Design review of a minibinder against a MarR family transcriptional regulator

The target was a DNA-binding MarR family transcriptional regulator from Hyphomicrobiales.

Target sequence: MTSVPPERTISFLLTDLARLARRHFADGLADAGLGLTLGEARTLAIARRLPDRRQTALAEYLGVEPMTLVGFLDRLEAAGLVERVPDPCDRRAKLVRPTEKAAPAIRVFDEVVARIRETAFAGFCDEDIERTFTLLQALRVNLGAEAPEAGADVNQGSK

Starting binder sequence: GPKSFKEKVREAREDLEEVLAKATTEEAKKYKKEIEEFLDSVDSLSEEELFFRYNQLLNEAEQSNDREVQKMLEALLQI

Co-folded model of the target and the binder:
Amino acid sequence: MTSVPPERTISFLLTDLARLARRHFADGLADAGLGLTLGEARTLAIARRLPDRRQTALAEYLGVEPMTLVGFLDRLEAAGLVERVPDPCDRRAKLVRPTEKAAPAIRVFDEVVARIRETAFAGFCDEDIERTFTLLQALRVNLGAEAPEAGADVNQGSK
Amino acid sequence: GPKSFKEKVREAREDLEEVLAKATTEEAKKYKKEIEEFLDSVDSLSEEELFFRYNQLLNEAEQSNDREVQKMLEALLQI
Repeated sequence: MTSVPPERTISFLLTDLARLARRHFADGLADAGLGLTLGEARTLAIARRLPDRRQTALAEYLGVEPMTLVGFLDRLEAAGLVERVPDPCDRRAKLVRPTEKAAPAIRVFDEVVARIRETAFAGFCDEDIERTFTLLQALRVNLGAEAPEAGADVNQGSK
Repeated sequence: GPKSFKEKVREAREDLEEVLAKATTEEAKKYKKEIEEFLDSVDSLSEEELFFRYNQLLNEAEQSNDREVQKMLEALLQI
């Protein structure tokens, strides 16, 4: 067999797309010379998009074990790029947020993510891009993820 | 035409071996051995089996906060 059969499972396709996106992100980081590993950079990028979240929530979002995330956060905190502050609702928990020192790295992440989006959707019209996001979110909900807050309409009847 | 996955793995061997030679931590040495076994299997596995093993390696590295293992992950992603 010279290649993967034309009919691929959804699981295979999603795995391969995630791998390709991570490759592009790693390439962008290497080009920028930030001195962060992929895991550290992904952790910082998520902490920026989901600020003031508990470490367990960030680990779940990243798809890594909690202790793996703790290691990334320890390294980022030692570099001054994140801080962990007490959760006012549960003083035993810590919330994660980027520091001001992280701003240059975050700008690189935003540029890299924008290039990945541009590359992935090359040749798509805006309607197809929006439909792709909508359908992927519906798949997430069907597989047991929490629906997005306000504006989550999985049946799209109002469009 | 596009290169097969097996061809990509064969072409990546030298670059990967360069990264693997830098392994100093015990975790990185264990992972290095797994990558070496993967590279040695290219001719004995089907393309589908090889791709499955490759994704297992990626998943394992993603669960590590060892910086040397993270560098190996970055190198594997180039395949």

Every structure and every effect on binding described here was computed, and none was measured in an experiment.

The first variant, Y54->F in the binder's third helix, was predicted to be harmless, and the starting design remained the parent. Tyrosine had packed against the target's R19, and phenylalanine did the same. The two side chains differ only by a hydroxyl group, so the contact probably depended on the ring, which offers a flat surface for an arginine to lie against.

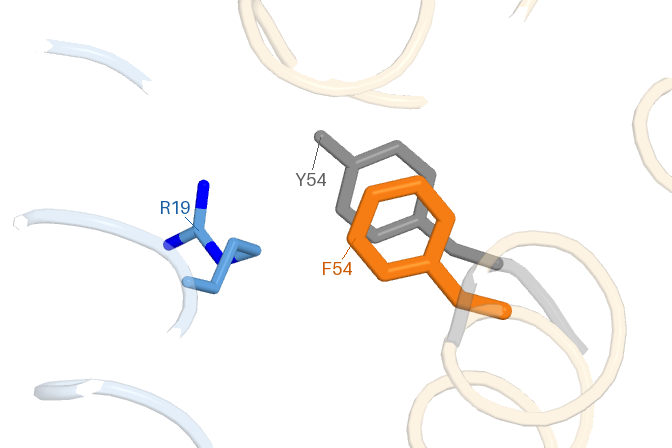
The binder substitution Y54->F beside target R19, with the old side chain in gray, the new one in orange and the target in blue. Each close-up shows one of several predicted models, with close polar atoms joined by dashes; the text follows the consensus of the predictions, so the two can differ.

E74->R, in the binder's fourth helix, was predicted to diminish binding and was not kept. The glutamate had packed against target L38 and hydrogen-bonded to its backbone. Arginine gave up these interactions and only grazed the target's A26, L29, A30 and L36. A carboxylate can accept a hydrogen bond from a backbone NH, whereas the arginine side chain is a donor, which may explain why it found no equivalent hold.

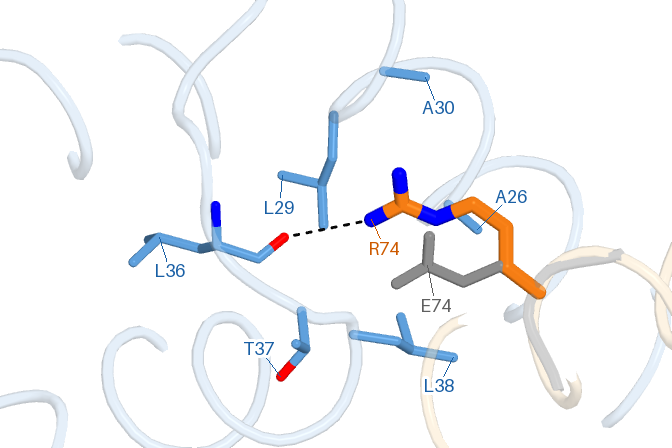
E74->R in the binder, with target residues A26, L29, A30, L36, T37 and L38.

Reversing the charge with R67->E, in the same helix, was predicted to destabilize the complex, so the parent was unchanged. The binder's arginine had formed a salt bridge with target E40, hydrogen-bonded to the backbone of G35 and packed against T37 and R75, despite sharing a charge with R75. Glutamate kept the packing and formed a salt bridge with R75, but it lost the G35 bond and placed a negative charge near E40. Of the two charged partners on offer, E40 appeared to be the better one, at least when combined with the backbone bond.

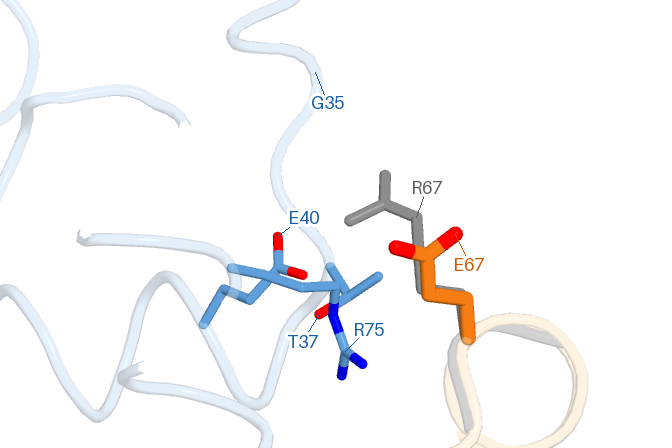
R67->E in the binder, shown among the target's G35, T37, E40 and R75.

The substitution E47->D, in the third helix, was predicted to be neutral and was not carried forward. Neither glutamate nor the shorter aspartate made a lasting contact with the target. With the charge preserved and no interaction at stake, there was little for the change to affect.

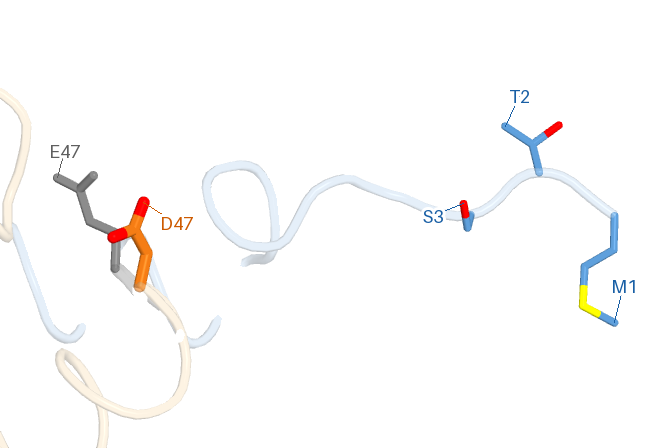
Binder substitution E47->D, with M1, T2 and S3 of the target.

R67->M was predicted to be harmful, and the parent kept its arginine. Methionine still packed against target T37 and R75, much as the long stem of arginine had, but it could not form the salt bridge to E40 or the hydrogen bond to G35. It also removed the like-charge pairing with R75 without introducing a new one. The polar interactions of the arginine therefore seemed to be worth more than any repulsion they brought with them.

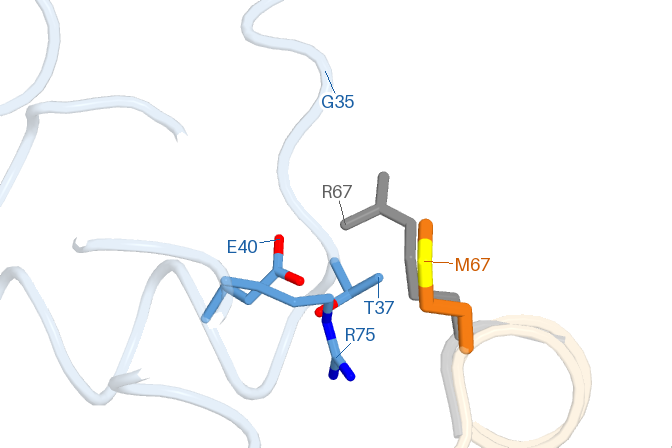
R67->M in the binder, with target G35, T37, E40 and R75.

Shortening an amide in the third helix with Q63->N left predicted binding about the same, and the parent stood. The binder's glutamine had hydrogen-bonded to the backbone of G63 and E65 in a target loop and packed against V64, while its own backbone bonded to target T68. Asparagine lost the bond to G63 but retained the others, and it added packing on E65 and a side-chain hydrogen bond to T68. The shorter amide apparently made up for its reduced reach by using a slightly different set of partners.

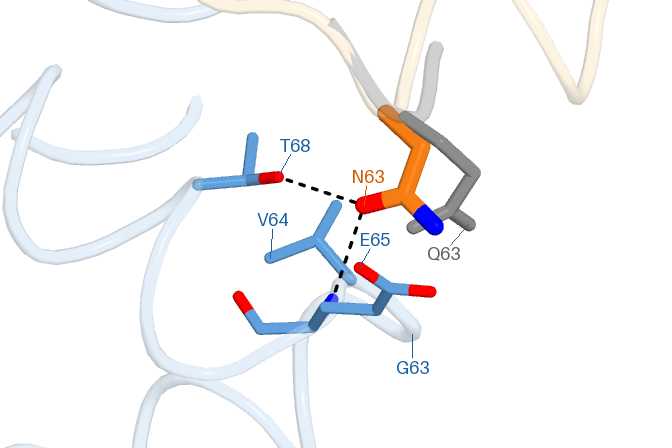
The binder's Q63->N substitution next to the target's G63, V64, E65 and T68.

F51->W, also in the third helix, was predicted to boost binding, and this variant became the parent. Phenylalanine had packed against target F12 and D16. Tryptophan preserved that packing and extended it to R19, the residue already touched by the binder's Y54 and L58. The gain probably came from the larger ring covering more of this target helix, whose aromatic ring and arginine side chain both suit a broad, flat partner.

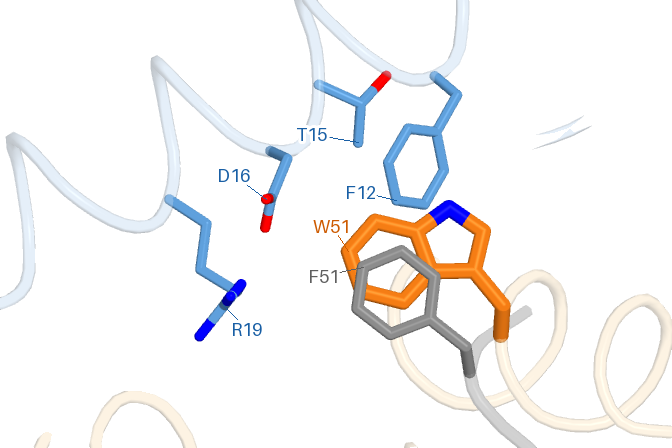
F51->W in the binder, with F12, T15, D16 and R19 of the target.

At the binder's N-terminus, G1->S was predicted to have no appreciable effect and was set aside. Neither residue made a steady contact with the target from this loop position, so the added hydroxyl had no evident role at the interface.

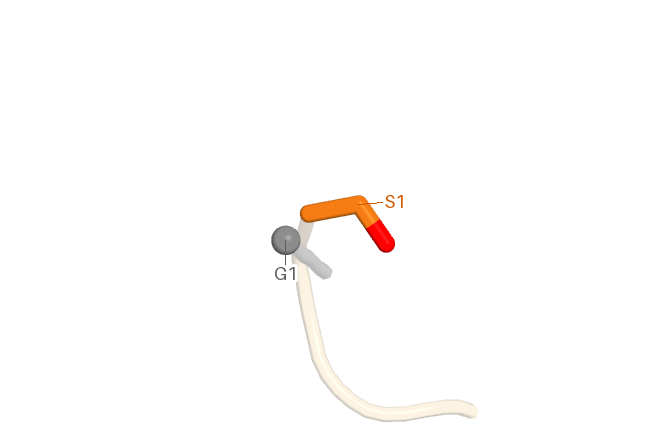
G1->S in the binder, with no target residue near enough to be drawn.

L77->D, in the fourth helix, was predicted to destabilize the complex severely and was discarded. Leucine had packed against the target's R22 and R23. Aspartate still touched R22, formed a salt bridge with it and made a backbone hydrogen bond to target R19, but the packing on R23 disappeared. Elsewhere, the binder's E74 stopped packing against target L38. An acid might seem a natural partner for these arginines, yet their long stems also provide nonpolar surface. The result suggested that covering this surface mattered more than adding a charge pair, particularly as the binder's E62 already paired with R22.

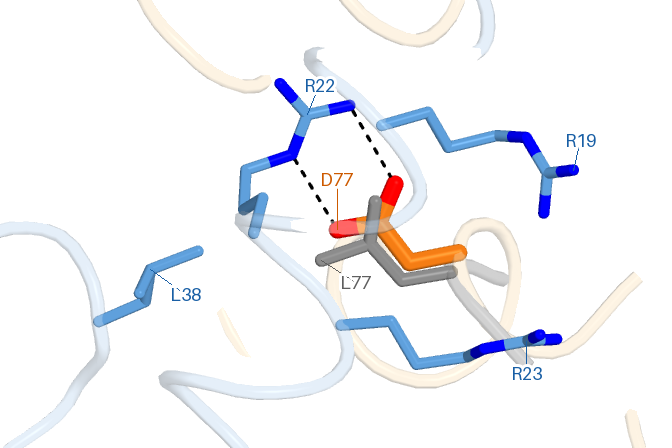
Binder substitution L77->D, with target residues R19, R22, R23 and L38.

The Q63->M variant was predicted to diminish binding and did not replace the parent. Methionine retained the packing on target V64 and the bond from the binder's backbone to T68, but the hydrogen bonds to the backbone of target G63 and E65 were gone. Since asparagine had been tolerated here, the likely deficit was the amide, which a nonpolar side chain of similar length could not replace.

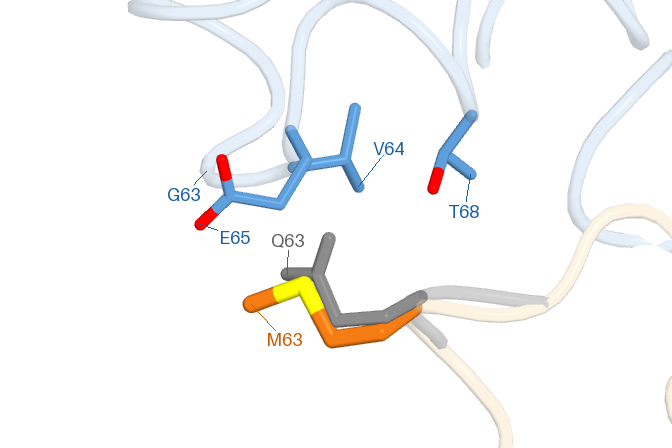
Q63->M in the binder, alongside the target's G63, V64, E65 and T68.

Trimming the same residue with Q63->A was predicted to be harmful, and glutamine stayed. Only the binder's backbone bond to target T68 survived at this position, with no side-chain hydrogen bonds and no packing on V64. Farther away, binder E74 lost its packing on target L38, and binder Q78 lost a backbone hydrogen bond that it made to target R23 in the parent. Those distant losses may have contributed, but the pattern at position 63 was consistent with a need for a side chain that could hydrogen-bond to the target loop.

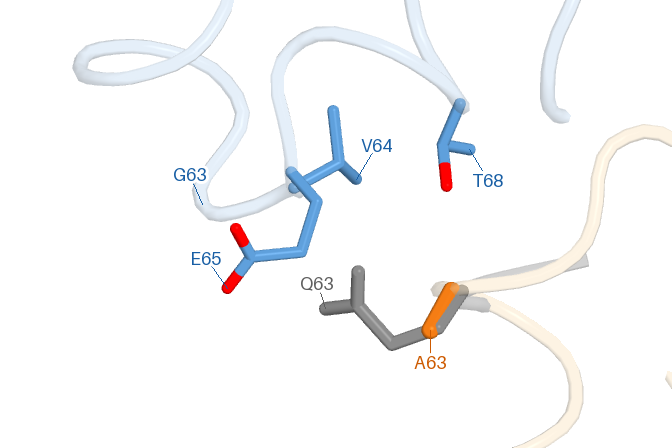
The binder's Q63->A substitution, with target G63, V64, E65 and T68.

N65->S, in the loop between the binder's third and fourth helices, was predicted to stabilize the complex and was adopted into the parent alongside W51. Asparagine had packed against target G71 and F72 and made a backbone hydrogen bond to R75. Serine kept the packing but not the hydrogen bond, so the contacts alone did not account for the improvement. One possibility is that a more compact residue sat more easily against the target helix at G71, where the lack of a side chain allows a close approach.

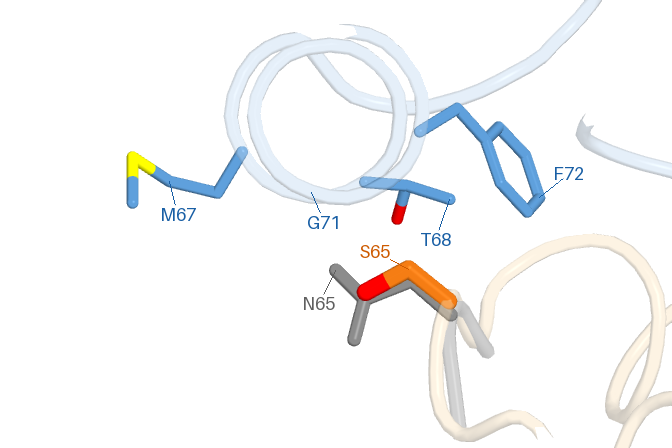
N65->S in the binder, with the target's M67, T68, G71 and F72.

L77->Q was predicted to be harmful, so leucine was retained. Glutamine made a backbone hydrogen bond to target R19 but no longer packed against R22 or R23. The binder's W51 picked up a contact with target T15, which did not make up the difference. Because a neutral polar residue fared poorly here, as the charged aspartate had, the shared problem was probably the loss of leucine's nonpolar packing. Aspartate's charge or shorter reach may have added to its larger penalty.

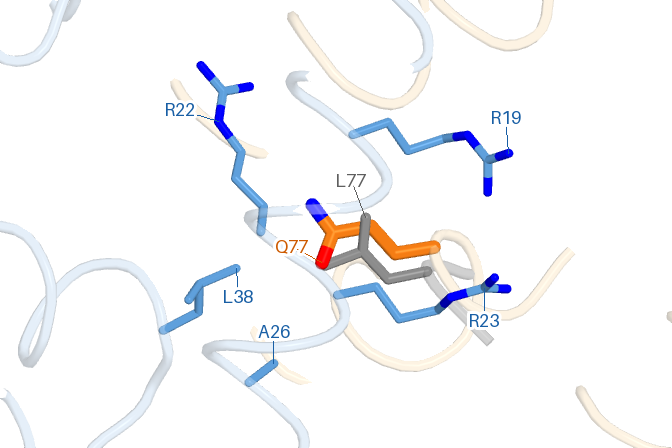
L77->Q in the binder, shown with target R19, R22, R23, A26 and L38.

With S65->P, predicted binding was essentially unchanged, and serine remained in the parent. Proline packed against target G71 and F72 just as serine had. This suggested that the serine hydroxyl was dispensable and that the binder loop could accept a more restricted backbone. It also fitted the idea that compactness was what suited this position.

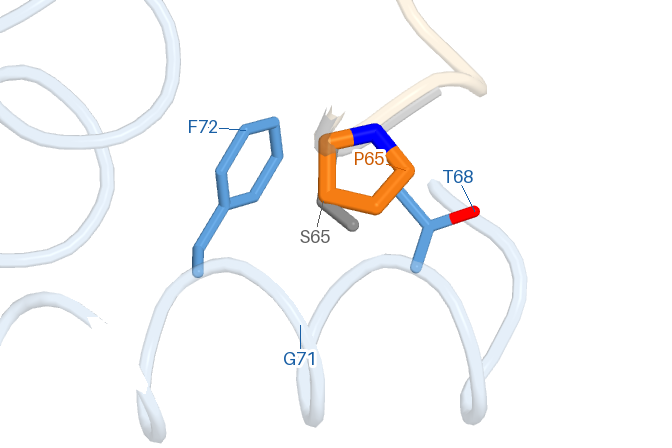
Binder substitution S65->P, with T68, G71 and F72 of the target.

Placing an aromatic ring in the fourth helix with R67->F was predicted to diminish binding, and the variant was dropped. Phenylalanine packed only against target T37, giving up the salt bridge to E40, the hydrogen bond to G35 and the packing on R75. Binder W51 again gained a contact with target T15, without rescuing the result. Like methionine, the ring offered bulk but none of the polar chemistry that this site appeared to reward.

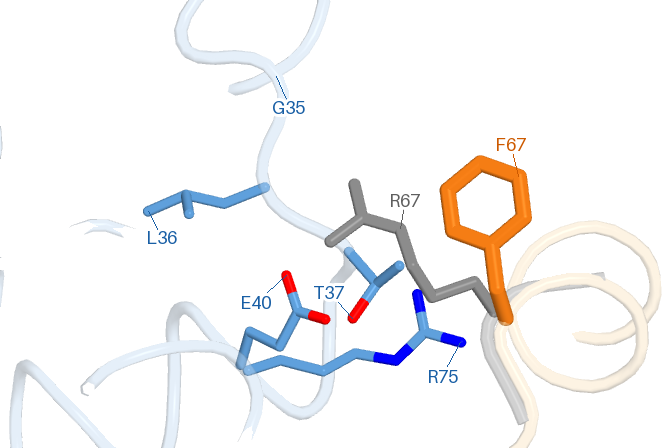
R67->F in the binder, with target residues G35, L36, T37, E40 and R75.

L73->I, in the fourth helix, was predicted to be harmless, though it brought no gain and was not kept. Leucine had packed against target L38, whereas isoleucine, which branches closer to the backbone, only brushed it. The close fit of this leucine pair thus seemed to contribute little, at least while the position stayed hydrophobic.

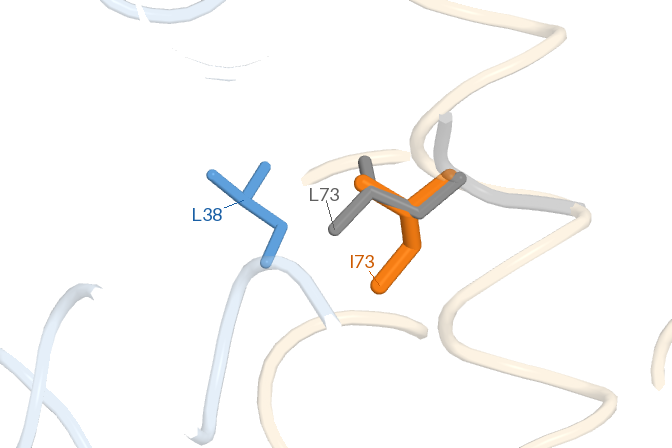
The binder's L73->I substitution beside target L38.

F52->N, in the third helix, was predicted to be helpful, and it joined W51 and S65 in the parent. Neither phenylalanine nor asparagine made a steady contact with the target, so the contacts did not explain the gain. Replacing a large hydrophobic residue next to W51 may have changed how the helix sat within the binder, but this remained conjecture.

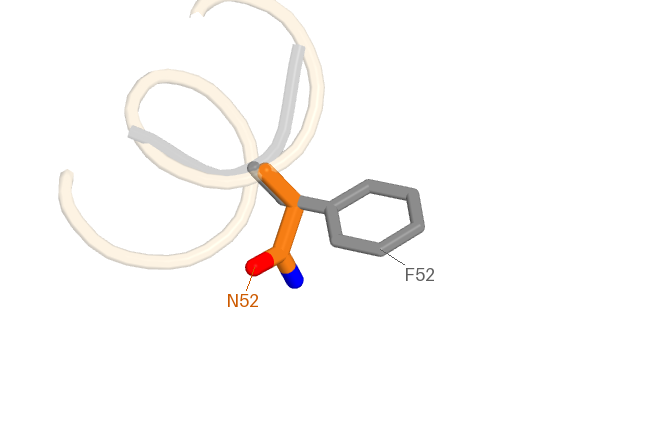
F52->N in the binder, where no target residue lies close enough to be shown.

Q70->N, in the fourth helix, was predicted to destabilize the complex and was not adopted. Glutamine had packed against target T37 and F72 and hydrogen-bonded to the backbone of G39. Asparagine kept only the T37 contact, and the binder's L73 also lost its packing on target L38. The shorter side chain probably could not deliver its amide to G39. The same shortening had been tolerated at binder position 63, where the amide found other partners, but none appeared here.

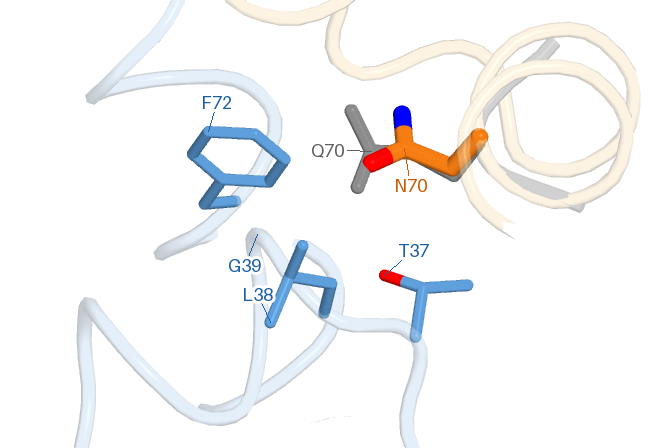
Q70->N in the binder, with the target's T37, L38, G39 and F72.

The R67->Y variant was predicted to be harmful, leaving the parent as it was. Tyrosine, like phenylalanine, packed only against target T37. Its hydroxyl did not restore the hydrogen bond to G35, and it had no positive charge to pair with E40. Acidic, aliphatic and aromatic replacements had all lost these interactions, which pointed to them as the reason arginine was preferred.

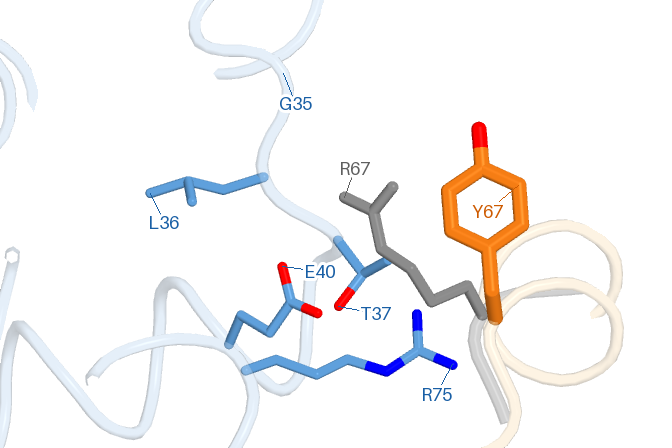
R67->Y in the binder, among target residues G35, L36, T37, E40 and R75.

The best design overall carried F51->W, F52->N and N65->S. It was predicted to bind far better than the starting design, and its interface was modelled with confidence.

Final binder sequence: GPKSFKEKVREAREDLEEVLAKATTEEAKKYKKEIEEFLDSVDSLSEEELWNRYNQLLNEAEQSSDREVQKMLEALLQI

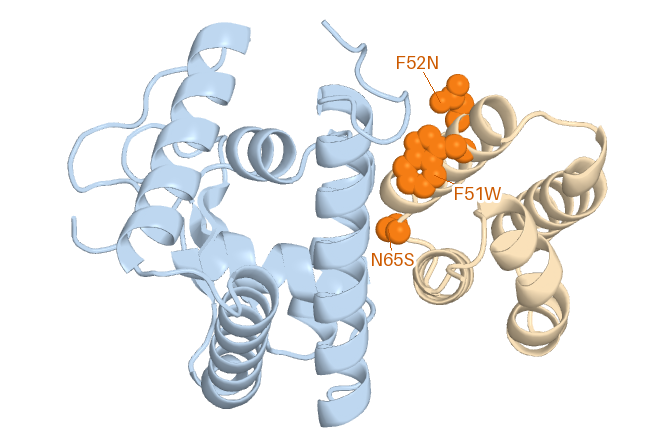
The whole final complex, with the target in pale blue, the binder in pale orange and the side chains that differ from the start as orange spheres.

Against this target, the predictions favored broad nonpolar packing along the helix bearing F12, R19, R22 and R23. Tryptophan at binder position 51 ended up covering target F12, T15, D16 and R19, and either tyrosine or phenylalanine served at position 54. Leucine at position 77 was favored against target R22 and R23. The binder's N55, L58, E62 and Q78 also contacted this helix in the final model, but they were never varied.

Around the target's loops, the predictions favored polar side chains able to reach backbone groups. These were arginine at binder position 67 for target G35 and the E40 side chain, glutamine at 70 for G39, glutamate at 74 for L38, and either glutamine or asparagine at 63 for the loop around V64. A compact serine or proline suited binder position 65 against target G71 and F72, and position 73 accepted leucine or isoleucine. Asparagine was preferred to phenylalanine at position 52, for reasons the interface did not reveal.

The changes to avoid, according to the predictions, were removing the amide at binder position 63, shortening it at 70, replacing the arginine at 67 and reversing the charge at 74. Polar residues at position 77 were also disfavored, above all aspartate, whose new salt bridge came with the loss of leucine's packing.